Target, a bacterial ferric uptake regulation protein: MGFAEFIQRKGLKTTRQRNTIVSTFFRLRGHISVEELLNEVKKVNPRIGYATVYRTLHLLVASNLVEERRFGDGLARYEGHSDVEHHDHMICLECGEIFEFFNPRLESLQEKLAEENNFKIYRHRLELYGACKDTKACESRKRKKAAASA

Starting minibinder, 91 residues: GPPPRAFAALLQRIFSDEDDDEDEDGRSDKELKIESLEERISYLKQEIYRLQQARRRSSSERRRRRNARFIRYLQRQIREAQRKLARLRAA

In silico complex, binder last:
Amino acid sequence: MGFAEFIQRKGLKTTRQRNTIVSTFFRLRGHISVEELLNEVKKVNPRIGYATVYRTLHLLVASNLVEERRFGDGLARYEGHSDVEHHDHMICLECGEIFEFFNPRLESLQEKLAEENNFKIYRHRLELYGACKDTKACESRKRKKAAASA
Amino acid sequence: GPPPRAFAALLQRIFSDEDDDEDEDGRSDKELKIESLEERISYLKQEIYRLQQARRRSSSERRRRRNARFIRYLQRQIREAQRKLARLRAA
């Protein structure tokens, strides 16, 4: 294979596949792993592989368009910077689901405590690790995630 | 609906500079999955170490019990990742 064909093949494949990956990523919400994004993009183009998804996400991180974050399970997850609106997280240690929430009363309490301590808050992160009380839904999610990882 | 002009500009920035280094890296799907699992294991081990140091300094028995439960969870995640890693290396 000639050098020009190699460049064209890589460019063409990467351009179309990157477009699919990026559009799929920004259509999804939440903290998305490489495997989760791969499963979604394969619904559009089954030829897209793990390496292409991985590299595209890292390009987005390097360009400051996406943030990489790890929660209790240690998996690298990605969220668009336009989606890093202030919210907090509950993480289930059984099924691994990340529940996003925002509570104005909790936010006000944080501001009140800061004021009482002559402190100005610029940002905070709150992560609550626990377990779903709805065990049927929890086990269902656990099985689905195990199947997606196989 | 399709995103406005900001999304188009995002795509142009991402794809305006073809990066042959990514395509020429030569790492396979398998190699990248192995690297990802190794990074996950390293992260989890660092979290366990940090929690063990904090546990020695904590006065609250409730907090120590909660930390111990969380450490056991992290240890399970390490074992799962190590099993996946072993399977990838054997294949």

The site took in target helices bearing Phe3, Asn19 and Val22, a helical patch of Tyr50, Ala51, Tyr54 and Arg55, and a loop from Arg70 to Leu75, along with Leu93 and Tyr129. All structures and binding outcomes here were predicted by computer, with nothing measured.

## Design 1: positions 10, 33 and 36

With p.Leu10Ala/p.Lys33Arg/p.Ser36Asn, computed binding went down. In binder helix 2, Arg33 stayed against target Tyr50 and added a salt bridge to target Glu35, while Asn36 hydrogen-bonded to that tyrosine. In helix 1, Ala10 lay against target Ser63, leaving leucine's former partner, target Leu65, to binder Phe7. Losing hydrophobic bulk may have outweighed the polar gains.

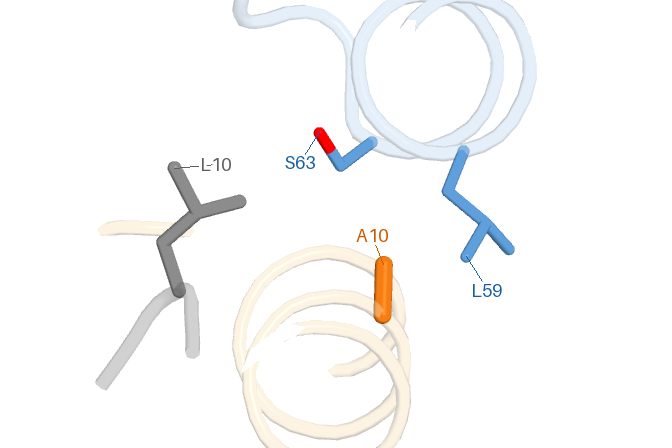
The p.Leu10Ala swap near target Leu59 and Ser63, with the old side chain gray, the new one orange and target residues blue. Only one of the repeated predictions is pictured each time, with dashes for its possible hydrogen bonds; some don't hold up in repeat predictions, and the text doesn't count them.

## Design 2: positions 13, 22 and 43

The swaps p.Arg13Glu/p.Glu22Asp/p.Tyr43Ala came out far behind the start in the prediction. The binder could not be placed reliably, so only the old contacts offered clues. Arg13 had lacked a stable partner, loop residue Glu22 had held target Arg18 and Arg55, and Tyr43 in helix 2 had covered target Arg70 and Gly74. Removing that ring was one plausible cause.

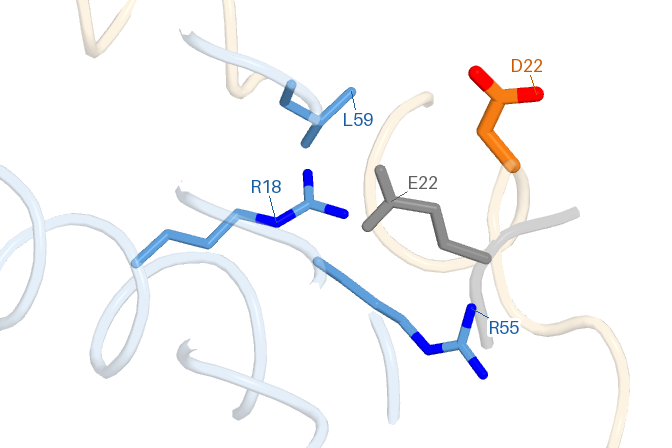
The p.Glu22Asp swap overlaid on the earlier pose, with target Arg18, Arg55 and Leu59.

## Design 3: positions 14 and 44

Computed binding fell sharply with p.Ile14Met/p.Leu44Lys, again without a dependable pose. Ile14 in helix 1 had rested on target Val22 and Leu60, and Leu44 in helix 2 on target Asp73 and Gly74. Lysine may have fitted that loop poorly despite the nearby acid, though the methionine could also have been responsible.

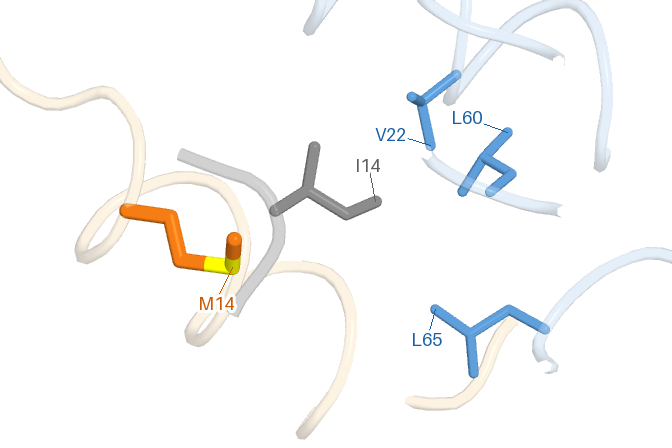
The p.Ile14Met swap overlaid on the earlier pose, with target Val22, Leu60 and Leu65.

## Design 4: positions 7, 39 and 40

The prediction put p.Phe7Tyr/p.Glu39Gln/p.Arg40Glu far behind. Position 7 only grazed the target with either ring. In helix 2, Gln39 reduced a salt bridge with target Arg70 to a hydrogen bond. Glu40 still lay on target Gly74 and Leu75 but lost arginine's bond to the target Asp73 backbone, probably because a carboxylate has no hydrogen to donate. Binder Tyr73 and Gln77 also lost contacts with that loop.

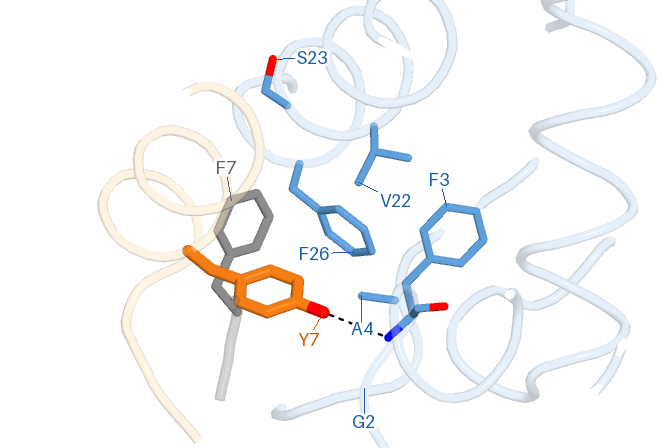
The p.Phe7Tyr swap with target Gly2, Phe3, Ala4, Val22, Ser23 and Phe26.

## Design 5: positions 10, 13 and 29

After p.Leu10Tyr/p.Arg13Ile/p.Asp29Met, computed binding went down. Tyr10 left target Leu65 for Asn19 and Val22, and the previously idle position 13 reached target Arg18, Leu60 and Ser63. In helix 2, Met29 still touched target Tyr50 but lacked aspartate's hydrogen bonds to the backbone of target Tyr50 and Ala51. That anchor may have been worth more than the new helix 1 contacts.

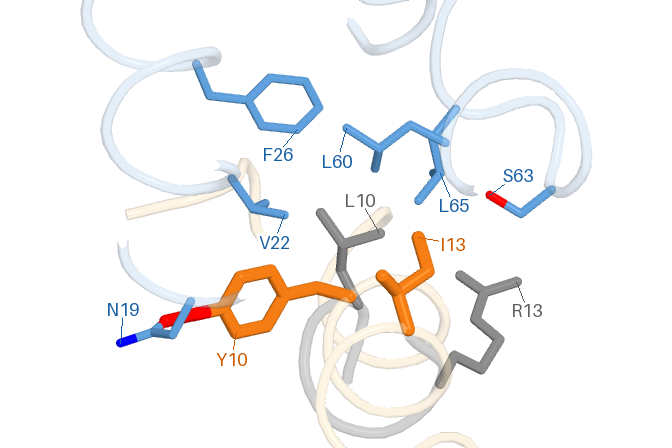
The p.Leu10Tyr/p.Arg13Ile swaps with target Asn19, Val22, Phe26, Leu60, Ser63 and Leu65.

## Design 6: positions 18, 27 and 44

The set p.Glu18His/p.Arg27Glu/p.Leu44Thr sent computed binding down steeply. In the binder loop, His18 made only glancing contact, and Glu27 removed a positive charge near target Arg55 without pairing with it. The shorter, more polar Thr44 hardly reached target Asp73 and Gly74, where leucine had packed. Since lysine here had also accompanied a large drop, the loop seemed to prefer leucine's hydrophobic bulk.

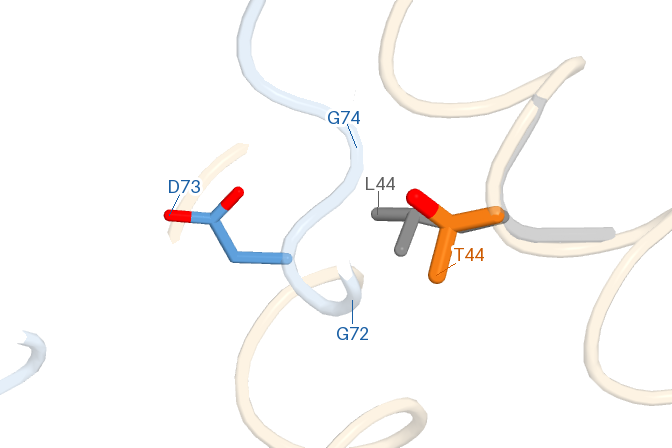
The p.Leu44Thr swap beside target Gly72, Asp73 and Gly74.

## Design 7: positions 18 and 73

The pair p.Glu18Gln/p.Tyr73Leu came out behind in the prediction. Gln18 merely brushed target Thr15. In helix 3, Tyr73 had spanned target Gly72, Asp73 and Leu93, whereas leucine kept only Leu93. The broad ring probably covered the loop better, and a new salt bridge from binder Arg76 to target Glu94 did not rescue the design.

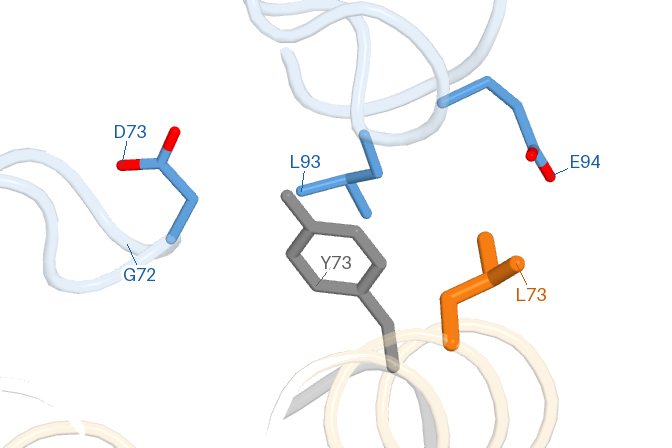
The p.Tyr73Leu swap with target Gly72, Asp73, Leu93 and Glu94.

## Design 8: positions 32 and 39

With p.Leu32Tyr/p.Glu39Lys, computed binding went up. Tyr32 in helix 2 kept leucine's contacts with target Tyr50, Ala51 and Tyr54 and extended to Arg55. Lys39 gave up the salt bridge to target Arg70 and hydrogen-bonded to target Tyr54, as did binder Glu35. Fuller coverage of this helical patch likely helped, though neither swap was tested alone. Both were carried forward in the new working design.

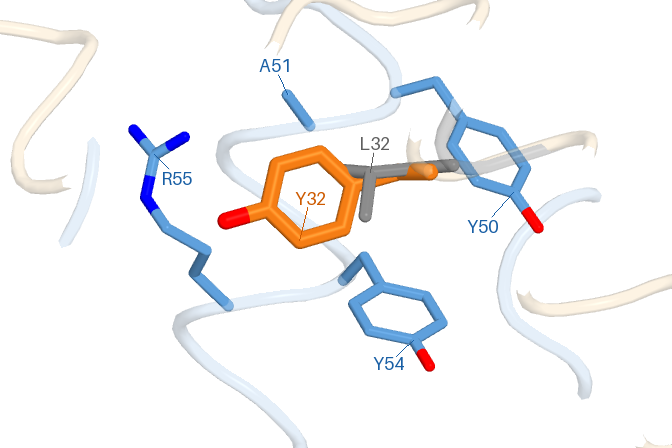
The p.Leu32Tyr swap with target Tyr50, Ala51, Tyr54 and Arg55.

## Design 9: positions 24, 35 and 40

Against that working design, p.Glu24Arg/p.Glu35Asn/p.Arg40Met came out far behind in the prediction. Loop position 24 lost its faint contacts, and the shorter Asn35 no longer bonded to target Tyr54. Met40 kept target Gly74 but lost Leu75 and the Asp73 backbone bond. Both an acidic and a neutral replacement had now lost that bond in poorly faring designs, suggesting that arginine's hydrogen-bond donors mattered.

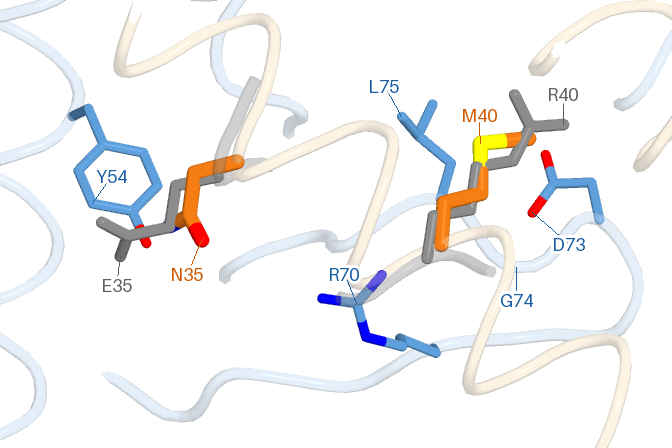
The p.Glu35Asn/p.Arg40Met swaps with target Tyr54, Arg70, Asp73, Gly74 and Leu75.

## Design 10: positions 7, 43 and 77

Computed binding dropped a long way with p.Phe7Tyr/p.Tyr43Met/p.Gln77Glu. Tyr7 lost phenylalanine's hold on target Val22 and Phe26. Met43 still touched target Arg70, but without tyrosine's bond to its backbone or the contact with target Gly74. Glu77 in helix 3 left target Asp73, perhaps through charge repulsion. The bonds from binder Glu35 and Lys39 to target Tyr54 also vanished, so no single cause stood out.

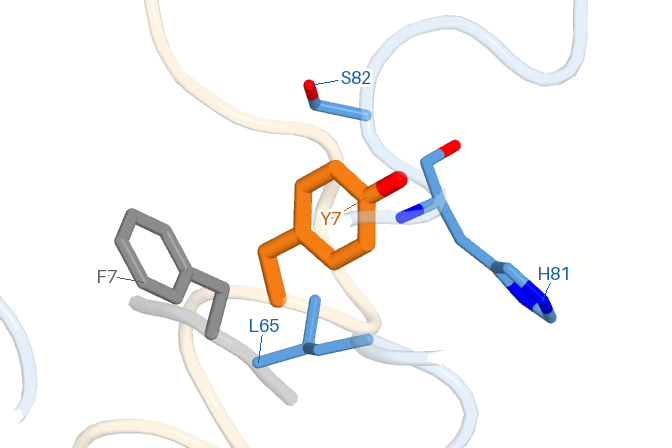
The p.Phe7Tyr swap in the new pose, with target Leu65, His81 and Ser82.

## Design 11: positions 15 and 35

The swaps p.Phe15Gln/p.Glu35Lys left computed binding about level and were not kept. Phe15 in helix 1 had only skimmed target Arg16, and glutamine found no partner. Lys35 lost the hydrogen bond to target Tyr54, so that bond appeared dispensable. This pointed further toward position 40 as the trouble in design 9.

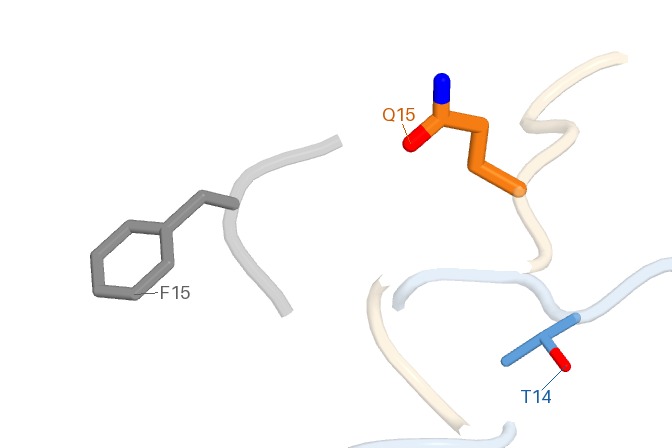
The p.Phe15Gln swap in the new pose, with target Thr14.

## Design 12: positions 22 and 77

The prediction for p.Glu22Asp/p.Gln77Tyr was essentially unchanged. Glu22 had become marginal, and Asp22 made no lasting contact. Tyr77 kept target Asp73 and added packing and a backbone hydrogen bond at target Leu93, while binder Tyr73 and Arg76 engaged target Glu94. These richer contacts did not explain the flat result, and the working design stood.

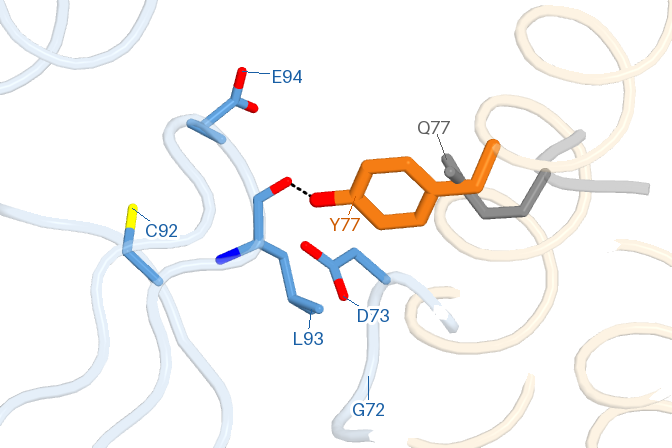
The p.Gln77Tyr swap with target Gly72, Asp73, Cys92, Leu93 and Glu94.

## Design 13: positions 32 and 70

With p.Tyr32Trp/p.Phe70Val, computed binding went down sharply. Trp32 held target Tyr50, Ala51 and Tyr54 but missed Arg55 despite its size. In helix 3, Phe70 had lain against target Leu93 and Tyr129, while valine scarcely reached Leu93. An ill-fitting ring at 32, a missing ring at 70, or both could have caused the fall.

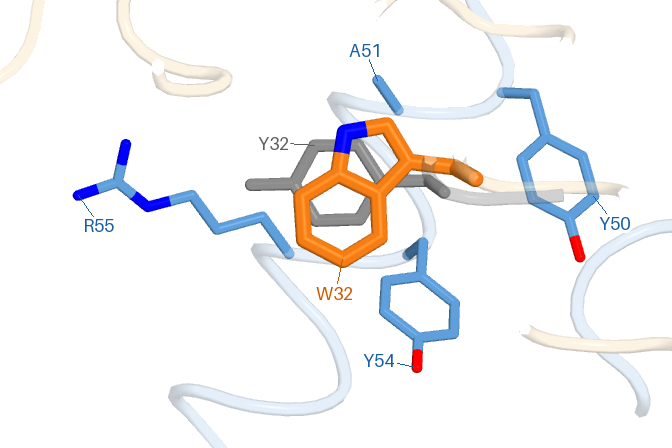
The p.Tyr32Trp swap with target Tyr50, Ala51, Tyr54 and Arg55.

## Design 14: positions 17 and 19

The pair p.Asp17Pro/p.Asp19Gly roughly tied with the working design in the prediction and was set aside. Pro17, at the end of helix 1, lost a salt bridge to target Arg16, and loop residue 19 lost slight contacts with target Lys13 and Thr15. These acids apparently contributed little, although new packing elsewhere may have compensated.

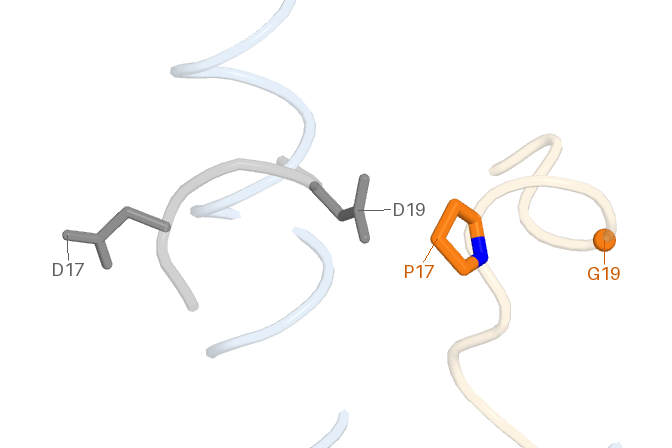
The p.Asp17Pro/p.Asp19Gly swaps, with no target residue near enough to draw.

## Design 15: positions 17 and 19 again

Computed binding held about steady with p.Asp17Glu/p.Asp19Asn, which was not kept. Glu17 retained the charge but lost the bridge to target Arg16, just grazing target Thr15, and Asn19 shifted its light contact to target Arg18. Mild and drastic swaps alike thus suggested a tolerant stretch.

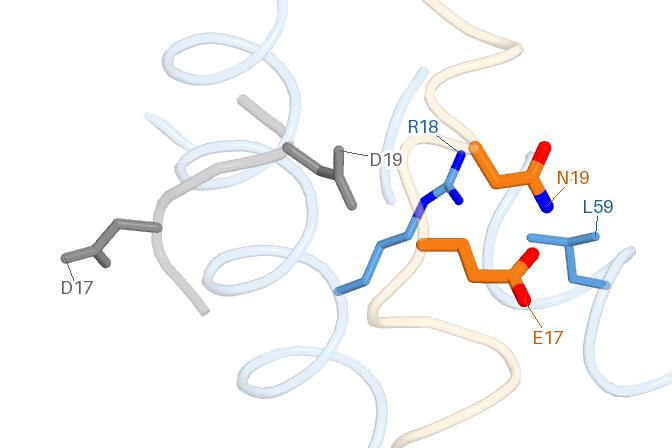
The p.Asp17Glu/p.Asp19Asn swaps in the new pose, with target Arg18 and Leu59.

## Design 16: positions 18, 43 and 74

The set p.Glu18Gly/p.Tyr43Trp/p.Leu74Gln came out ahead in the prediction and became the working design. Position 18 stayed off the interface. Trp43 gave up tyrosine's bond to the target Arg70 backbone but covered target Phe71 as well as Arg70 and Gly74. In helix 3, Gln74 hydrogen-bonded to the backbone of target Gly72, which leucine had only brushed, and binder Phe70 settled against the same glycine. Glycines leave backbone accessible, which plausibly suited both a wide ring and an amide, but their contributions could not be separated.

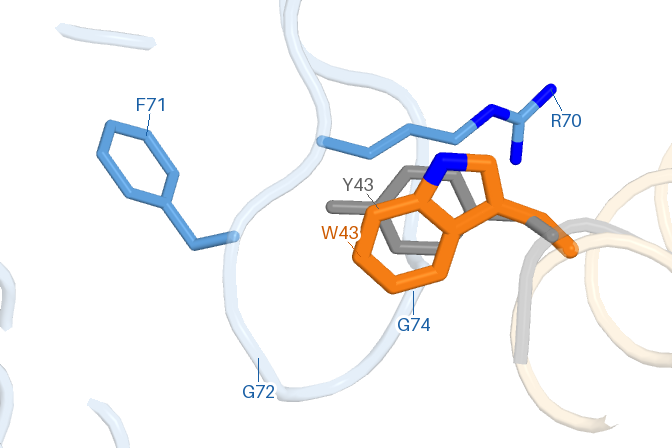
The p.Tyr43Trp swap with target Arg70, Phe71, Gly72 and Gly74.

## Design 17: positions 11 and 20

Adding p.Leu11Val/p.Asp20Ser made no appreciable difference to computed binding, so the working design stayed. Position 11 in helix 1 moved from target Phe3 to Val22. In the loop, Ser20 made a backbone hydrogen bond with target Thr14 where aspartate had been unengaged, and binder Asp25 paired with target Arg55. The two arrangements seemed to be of similar worth.

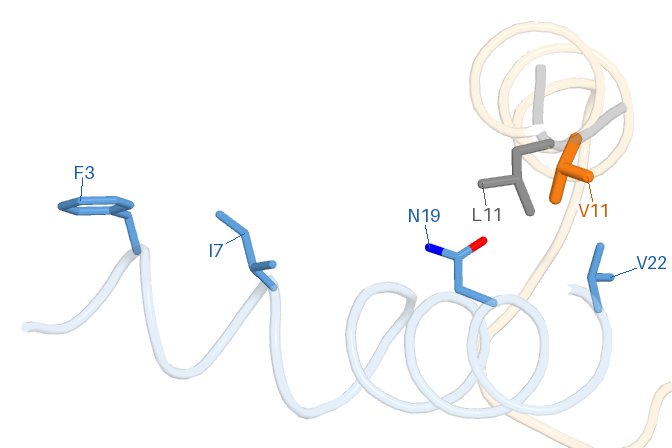
The p.Leu11Val swap with target Phe3, Ile7, Asn19 and Val22.

## What the predictions favored

Design 16 was the best overall, ahead of the start in predicted binding and with a confidently modelled interface. It carried p.Glu18Gly/p.Leu32Tyr/p.Glu39Lys/p.Tyr43Trp/p.Leu74Gln.

Its sequence: GPPPRAFAALLQRIFSDGDDDEDEDGRSDKEYKIESLEKRISWLKQEIYRLQQARRRSSSERRRRRNARFIRYQQRQIREAQRKLARLRAA

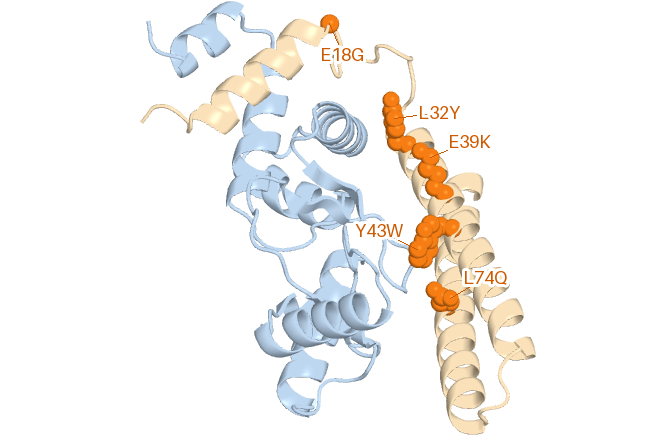
The whole final complex, with the target pale blue, the binder pale orange and side chains differing from the start as orange spheres.

Because swaps always came in groups, each positional preference was an inference. Above all, the predictions favored covering the target's Arg70 to Leu75 loop and hydrogen-bonding to its backbone. On binder helix 2, that meant a long donor at 40 (Arg), a large aromatic at 43 (Trp) and a hydrophobic side chain at 44 (Leu). On helix 3, it meant aromatics at 70 and 73, reaching target Tyr129 and Leu93, and an amide at 74. Against the target's Tyr50 to Arg55 patch, they favored a short acceptor at binder position 29 (Asp) and tyrosine at 32, which arrived together with Lys39.

Binder positions 15 and 17 to 20 looked forgiving, and extra contacts alone did not reliably raise computed binding. The predictions argued against removing the rings at binder positions 43, 70 or 73, losing the backbone bonds made by 29 or 40, putting a polar residue at 44, or placing an acid at 40 or 77 beside target Asp73.